A glutamate on a helix, with one tryptophan beside it and another a turn further on, marks this site on a rhodanese domain-containing protein from Bacteroidota. The nanobody set against it has to accommodate a charge and an aromatic patch side by side. All structures and binding outcomes here come from computation, and none has been measured at the bench.

Target: MISTTFLSVKSQDNNSYDQLLQTYYKGTVELIKPAQLNHELETDSSIIILDTREKNEYKVSRLKNAIYAGYDNFNIKKFKNLPKDSKIVVYCSIGARSENIGEKLNSKGFNNVYNLYGGIFEWKNLGYPVYDSNSAETENVHVYSKEWGVWLEKGNKIYDK

Starting nanobody: QVQLVESGGGLVQAGGSLRLSCTASGYLSDFDTVAWYRQAPGKERELVAAIFGERVTAYADSVKGRFTISRDNTKNTVSLQMDSLKPEDTAVYYCNAGKNKPYSSGSTSFWGQGTQVTVSS

Backbone model:
């Protein structure tokens, strides 16, 4: 009862992007908020971060130490030797593609898989750093188009053409 | 190839209203993102409004509160209702429909030919 009231108020305060995400999320993979992931990364270097975007998006920028996993060319066999309880965080631009990859990992017995809520867009909007191909901090984030770029509130928007 | 057709442009006095429509040679419901852009002479094309899926919308600050984008799948249209029109709204208005990269692979989008909107003082 009280939590329902708080959820309604919070939805109104951050309405449009949360509404967008609810349109695309199936709810099949546990979520991790950017603030919690950022906090955990301070003390846990064993967390595996998988970038489930396309290569050209990854080349623009990524979370620190993120491993390119891809979406269309995702190869689950690359991870067959990882312990099934490895903490794995998957992400994409907004979290929709990465939810599908998280499902594939779960189906292969991984039991500690999380989807980054709001993807790299929310990560950057909260002010957390992203890195280029030279491991240098950058403000650049791939956003596809001007209409999709409205959801990135901070950083430099890199458009597809 | 998908072709988009805009309609509903014309000449209107300041303070007036117009309703633009966009339809496609296929179904607009196959495109998750439909947007209206505009371009005035000598200016860059700018985003006016977008609809993501059925109901999530975004607007340029200059039109917020005056323009409304909506989707009607039964008519195969995406519309832009433009109220309280000002002379600075004068432009060619373009429809753009796209398949969305943030939840799928690949990106394609298509542009219409545009429709002229002229707002006289």
């Amino acid at each position: 009862m009280i939590s329902t009231t708080f959820l309604s108020v919070k939805s109104q305060d951050n309405n449009s992007y949360d509404q967008l995400l609810q349109t695309y999320y199936k709810g099949t993979v546990e979520l991790i908020k950017p603030a919690q992931l950022n906090h955990e990364l301070e003390t846990d270097s064993s967390i595996i971060i998988l970038d489930t975007r396309e290569k050209n998006e990854y080349k623009v920028s990524r979370l620190k130490n993120a491993i390119y996993a891809g979406y269309d060319n995702f190869n689950i066999k690359k991870f067959k030797n990882l312990p099934k309880d490895s903490k794995i965080v998957v992400y994409c631009s907004i979290g929709a593609r990465s939810e599908n990859i998280g499902e594939k990992l779960n189906s292969k017995g991984f039991n500690n898989v999380y989807n980054l809520y709001g993807g790299i867009f929310e990560w950057k909007n909260l002010g957390y750093p992203v890195y280029d191909s030279n491991s240098a901090e950058t403000e650049n984030v791939h956003v596809y188009s001007k209409e999709w770029g409205v959801w990135l509130e901070k950083g430099n928007k890199i458009y597809d053409k | 190839q998908v072709q988009l057709v805009e309609s509903g442009g014309g000449l209107v006095q300041a303070g007036g209203s117009l309703r633009l429509s966009c339809t496609a040679s296929g179904y607009l419901s196959d495109f998750d993102t439909v947007a209206w852009y505009r371009q005035a002479p000598g200016k860059e094309r700018e985003l006016v409004a977008a609809i993501f899926g059925e109901r999530v919308t975004a607007y340029a600050d200059s039109v917020k509160g005056r323009f409304t984008i909506s989707r009607d799948n039964t008519k195969n249209t995406v519309s832009l209702q433009m109220d309280s029109l000002k002379p600075e709204d004068t432009a060619v208005y373009y429809c753009n429909a796209g398949k969305n990269k943030p939840y799928s692979s690949g990106s394609t989008s298509f542009w219409g030919q545009g429709t002229q909107v002229t707002v006289s003082s």

Numbering runs sequentially along each chain, with no antibody scheme. The target's glutamate is E147, and its tryptophans are W148 and W151. At the start, binder T33, Y37 and L47 gather around E147, while F52 and V56 of CDR2 together cover the tryptophans and target L20. CDR3 reaches across to target Y24, R97 and Y144.

The first candidate carries D32Y in CDR1 and is a poorer predicted binder than the start. The aspartate only grazes target Y24, whereas the tyrosine lies against Y24 and W148 and hydrogen-bonds to T23. But the nanobody shifts, and binder N100 loses Y24 and W148, suggesting that the ring makes room at CDR3's expense.

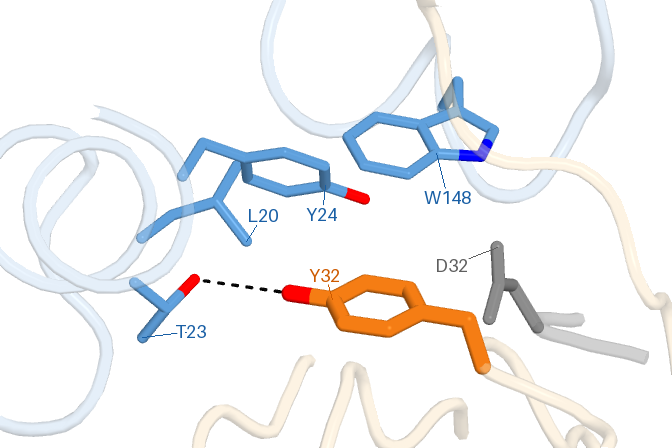
D32Y is shown with the old side chain in gray, the new one in orange, and target L20, T23, Y24 and W148 in blue. In every panel, a dashed line is a polar contact in that particular model; the text follows the consensus of the predictions, so the two can differ.

With D32F and the CDR3 substitution K101R together, computed binding goes down. The phenylalanine meets target L20, Y24 and W148, again with a shifted pose. The arginine rests on target Y24, giving up the lysine's contact with Y144 and salt bridge to D160. Bulk at 32 is a plausible cause, but the two effects cannot be separated.

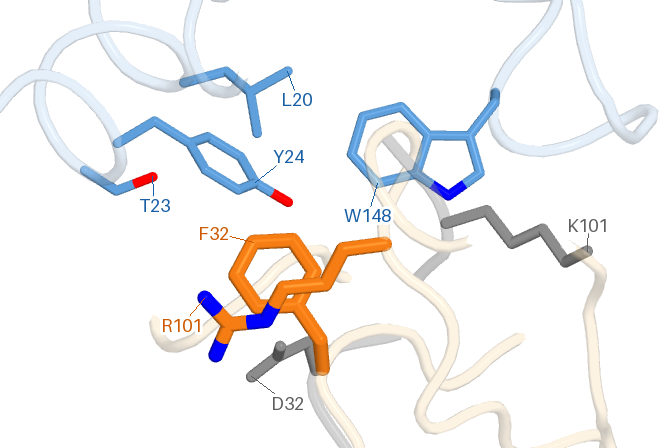
D32F and K101R appear with target L20, T23, Y24 and W148, the old binder laid onto the new pose.

S104N, in CDR3, leaves computed binding about level, so the start remains the running best. The serine brushes target R97, and the asparagine does little more, skimming Y71 as well. Binder N100 loses its contacts with target Y24 and W148 at no evident cost, so that loss alone is unlikely to explain D32Y.

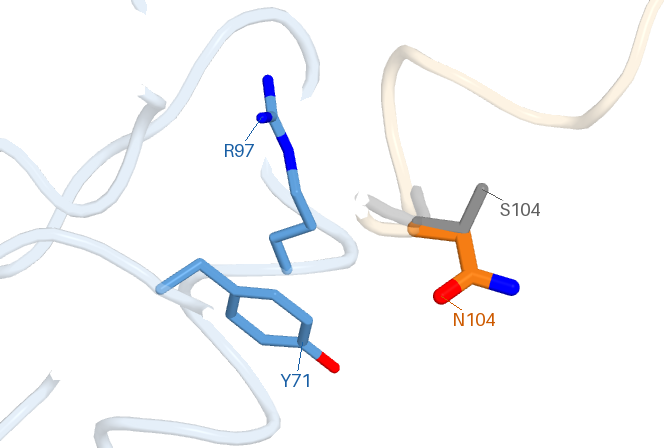
S104N is shown beside target Y71 and R97.

The CDR2 substitution V56D gives a far poorer predicted binder. The valine sits against target Q19, L20 and W151, and with aspartate there the nanobody cannot be placed reliably. The likely problem is the cost of stripping water from a carboxylate on a largely nonpolar surface.

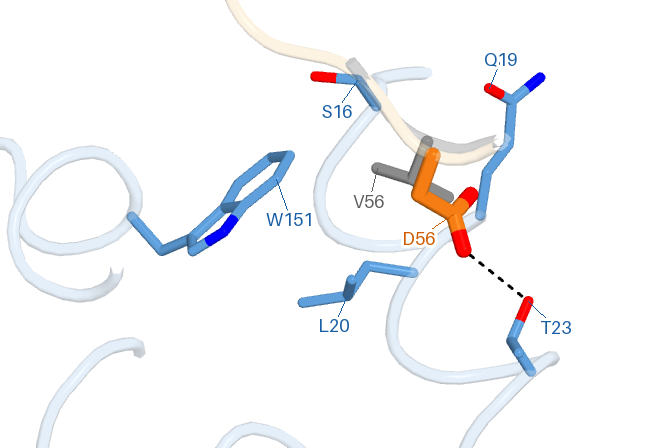
V56D is shown among target S16, Q19, L20, T23 and W151.

Next comes A35R, at the end of CDR1, and computed binding drops steeply. The alanine is just within reach of target E147, so one might imagine a salt bridge, yet no convincing pose emerges. There is probably too little room for an arginine.

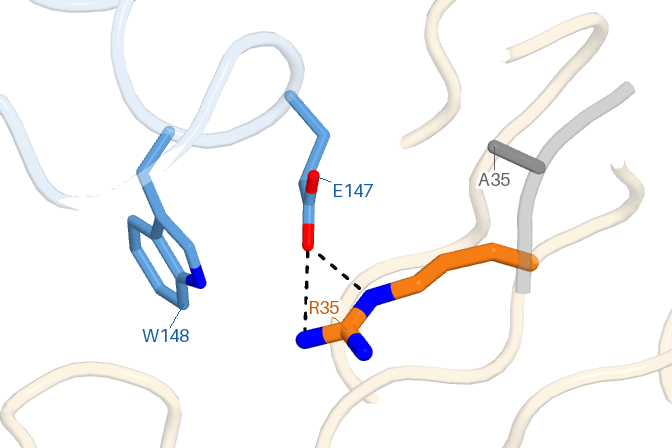
A35R appears with target E147 and W148.

Under P102K, in CDR3, computed binding goes down sharply. The proline nestles against target I94, Y144 and W148, and its backbone hydrogen-bonds to R97. The lysine variant has no dependable pose, perhaps because a positive charge is unwelcome among those nonpolar groups and close to an arginine.

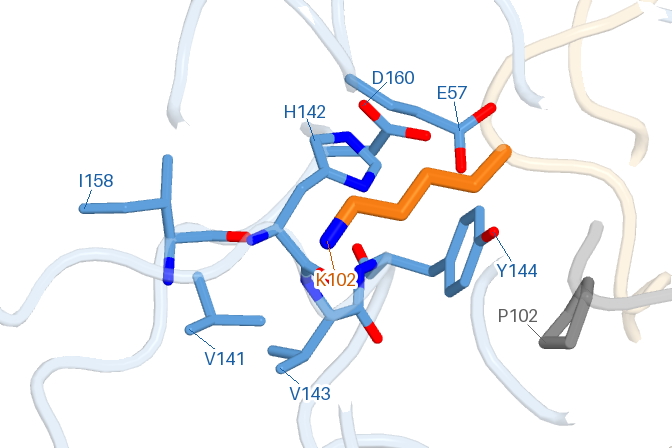
P102K is laid onto the earlier design's pose, with target residues including E57, Y144 and D160.

P102L, at the same position, makes a predicted binder about equal to the start and is not kept. The pose moves, the leucine finds no lasting partner, and neighbouring CDR3 residues let go of target Y24 and D160. The contacts do not explain why this costs so little, but it suggests that the lysine's trouble goes beyond removing proline.

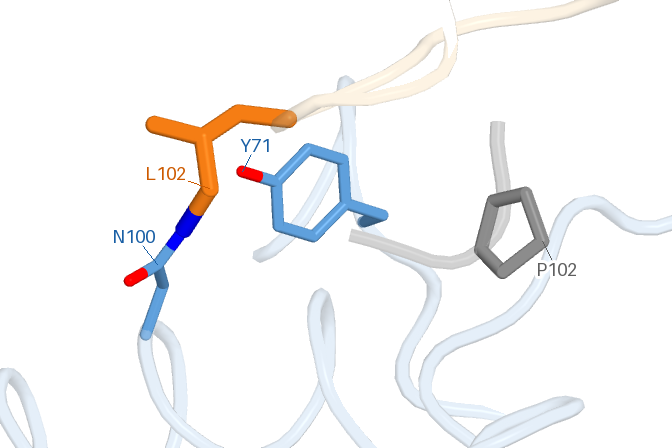
P102L is shown with the target's Y71 and N100, the old binder laid onto the new pose.

The candidate with T33P, in CDR1, is a better predicted binder and becomes the running best. The threonine touches only target E147, while the proline keeps that contact and adds W148. Its ring suits an aromatic neighbour and may also stiffen the loop. The gain comes despite the loss of binder N100's hydrogen bond to target Y24 and binder K101's salt bridge to D160.

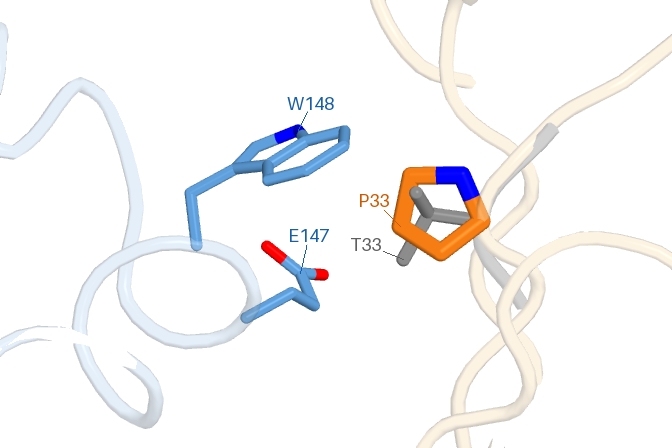
T33P is shown against target E147 and W148.

Adding S104G to this design makes no real difference to computed binding, and the serine stays. It has no steady partner here, and glycine only just reaches target R97, so this side chain appears to contribute little.

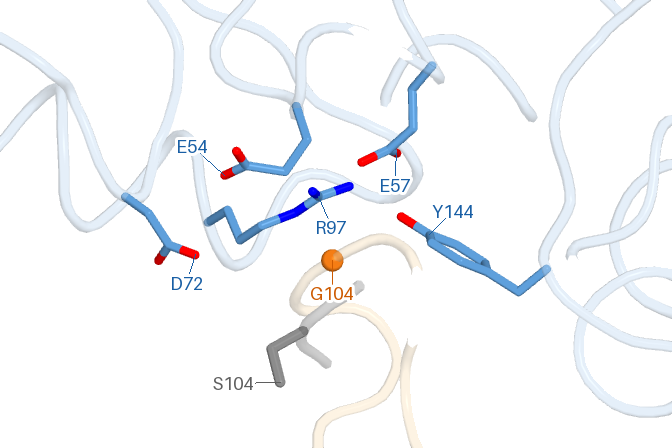
S104G appears with target E54, E57, D72, R97 and Y144.

Pairing D32N with P102Y yields a poorer predicted binder. In the running best, D32 both hydrogen-bonds to target Y24 and lies against it, whereas asparagine keeps only the bond. The tyrosine leans on target R97, which the proline merely grazes in this model, and binder A50 comes away from target E147. Either substitution could be responsible.

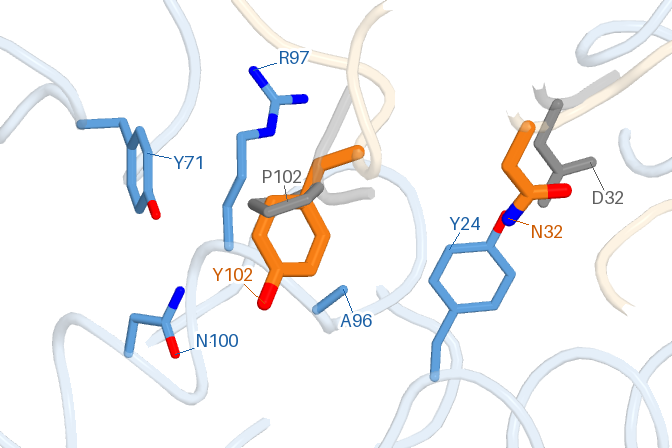
D32N and P102Y are shown with the target's Y24, Y71, A96, R97 and N100.

When A50Y in CDR2 is combined with G106H in CDR3, computed binding falls a long way. The alanine sits on target E147, but the tyrosine meets V150 instead and the pose shifts. Binder D32, A35 and Y37 lose their packing against target Y24, E147 and K146, respectively. Histidine, like glycine, hardly reaches target Y144, so crowding at 50 seems the likelier cause, though it is not tested alone.

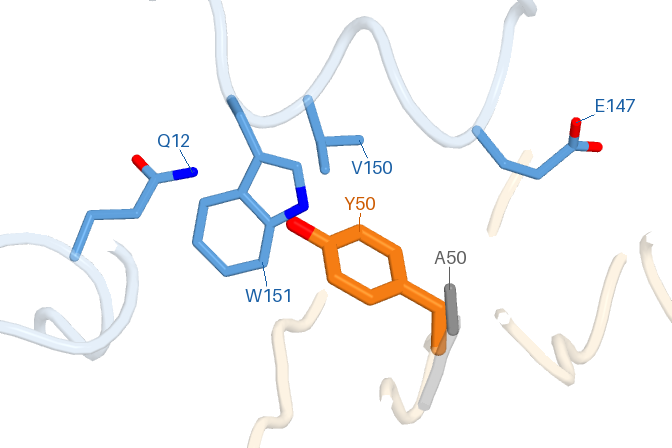
A50Y is shown with target Q12, E147, V150 and W151.

A58T in CDR2 arrives with Y103L in CDR3, and computed binding goes up, so both join P33 in the running best. The threonine keeps the alanine's contact with target V150 and extends to W151. The leucine settles against target Y24 and W148, where the tyrosine had only been skimming R97. Binder Y37 loses its contact with target K146. Better coverage of the aromatic patch probably explains the gain, though neither substitution can claim it alone.

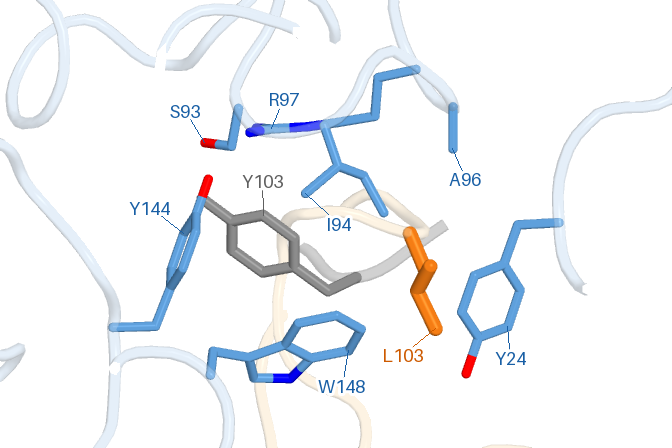
Y103L appears among target residues including Y24, I94, R97 and W148.

P33N makes the nanobody a poorer predicted binder. The asparagine still touches target W148 but trades the proline's packing on E147 for a hydrogen bond. Next door, binder D32 is left holding target Y24 only through its backbone. The new bond apparently does not make up for the proline's fit or its restraint of the loop.

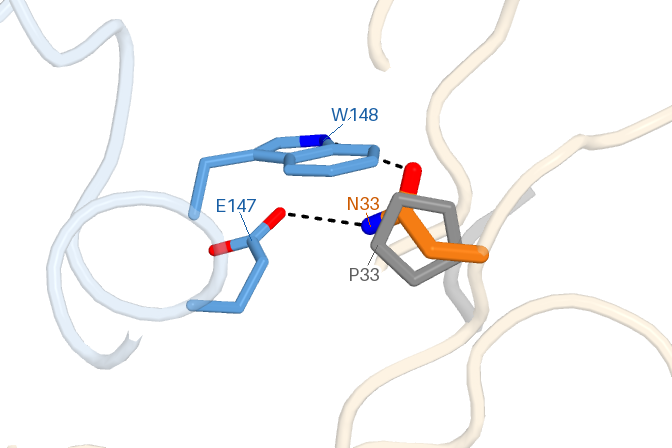
P33N is shown next to target E147 and W148.

P102L returns on the present running best, with essentially unchanged computed binding, and is not carried forward. The proline's contacts with target I94, Y144 and W148 give way to glancing ones with the target's Y71, A96, R97 and N100. Binder S105 picks up target E54, which may compensate in part.

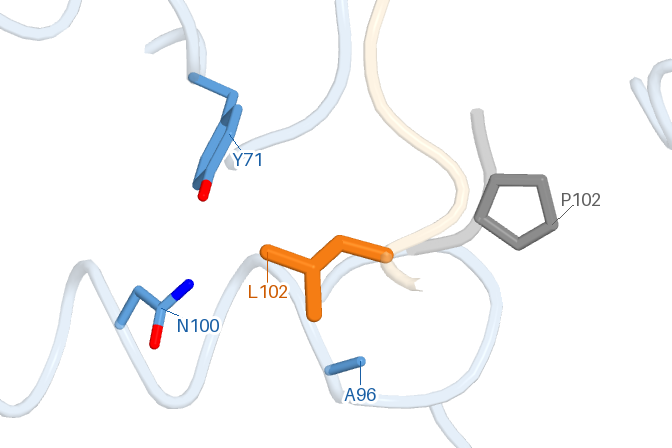
P102L appears with the target's Y71, A96 and N100, the old binder laid onto the new pose.

With K101G, computed binding rises, and this candidate becomes the running best. The lysine lies along target E54 and Y144 with a backbone hydrogen bond to R97, while glycine scarcely meets the target. Its neighbours gain, however: the backbones of binder P102 and G106 bond to target R97 and E54, respectively, and S105 rests on target D72. Removing the side chain plausibly lets the loop seat more closely.

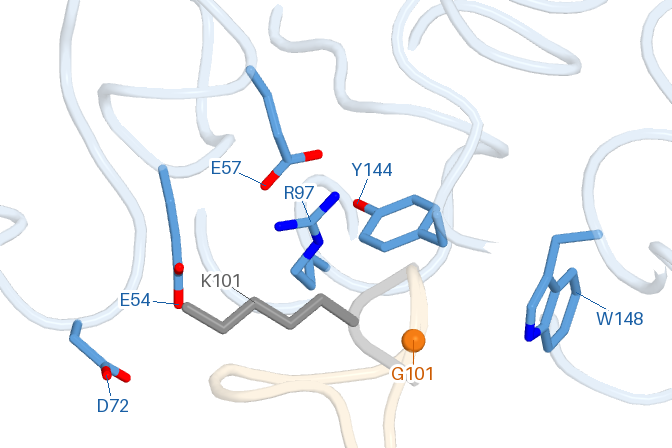
K101G is shown with target E54, E57, D72, R97, Y144 and W148.

The S104K candidate is neither a better nor a poorer predicted binder, and it is set aside. Lysine, like serine, stays at the fringe of target Y71 and R97. A new contact between binder S105 and target E54 brings no clear benefit.

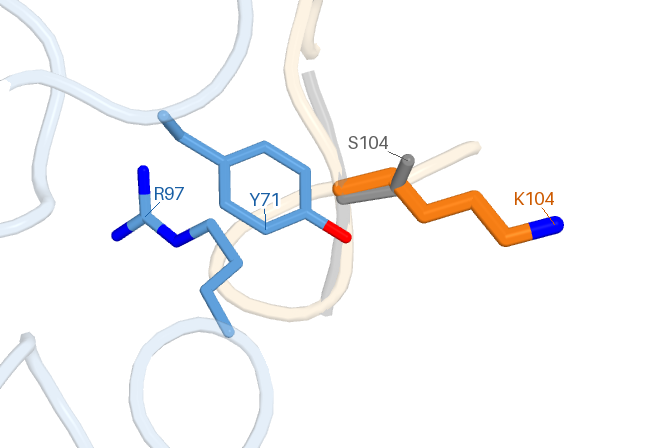
S104K appears beside target Y71 and R97.

L103M sends computed binding down. The methionine keeps target Y24 but leaves W148 for A96 and R97, so the branched leucine seems to fit the aromatic pair better. Over in CDR2, binder T57 also loses its hydrogen bonds to target N15, a distant change that the local contacts do not explain.

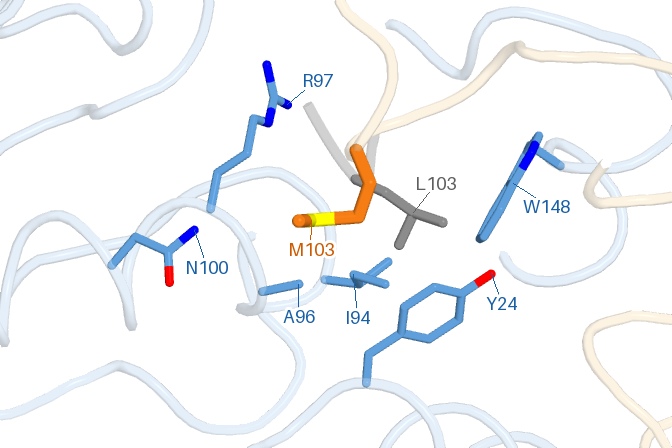
L103M is shown with the target's Y24, I94, A96, R97, N100 and W148.

The best design overall carries T33P, A58T, K101G and Y103L. It is a far better predicted binder than the start, and its interface is modelled with confidence.

Final nanobody: QVQLVESGGGLVQAGGSLRLSCTASGYLSDFDPVAWYRQAPGKERELVAAIFGERVTTYADSVKGRFTISRDNTKNTVSLQMDSLKPEDTAVYYCNAGKNGPLSSGSTSFWGQGTQVTVSS

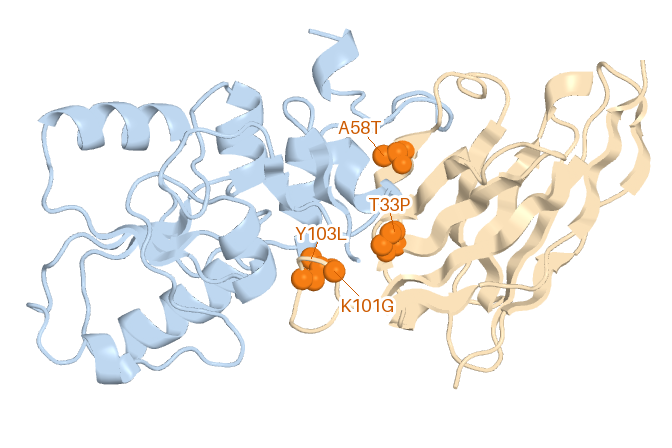
The whole final complex is shown with the target in pale blue, the binder in pale orange and the side chains that differ from the start as orange spheres.

For this target, the predictions favor compact, largely nonpolar side chains over the patch formed by its L20, Y24, W148 and W151. Binder P33, V56, T58 and L103 supply these, alongside the ring of F52. Around target E147, they favor keeping the hydrogen bond from binder Y37, the packing of L47 and the small alanines at 35 and 50. Polar contacts complete the interface, with binder D32 bonding to target Y24, and binder T57 and Y59 to target N15 and N14.

In CDR3, the predictions prefer glycine at 101, with the nearby backbone bonding to target R97 and E54. Position 102 accepts proline or leucine, and 104 is indifferent to the residues tried. They argue against aspartate at 56, lysine at 102, asparagine at 33 and methionine at 103, and against large side chains at 32, 35 and probably 50, where added reach seems to come at the price of the pose.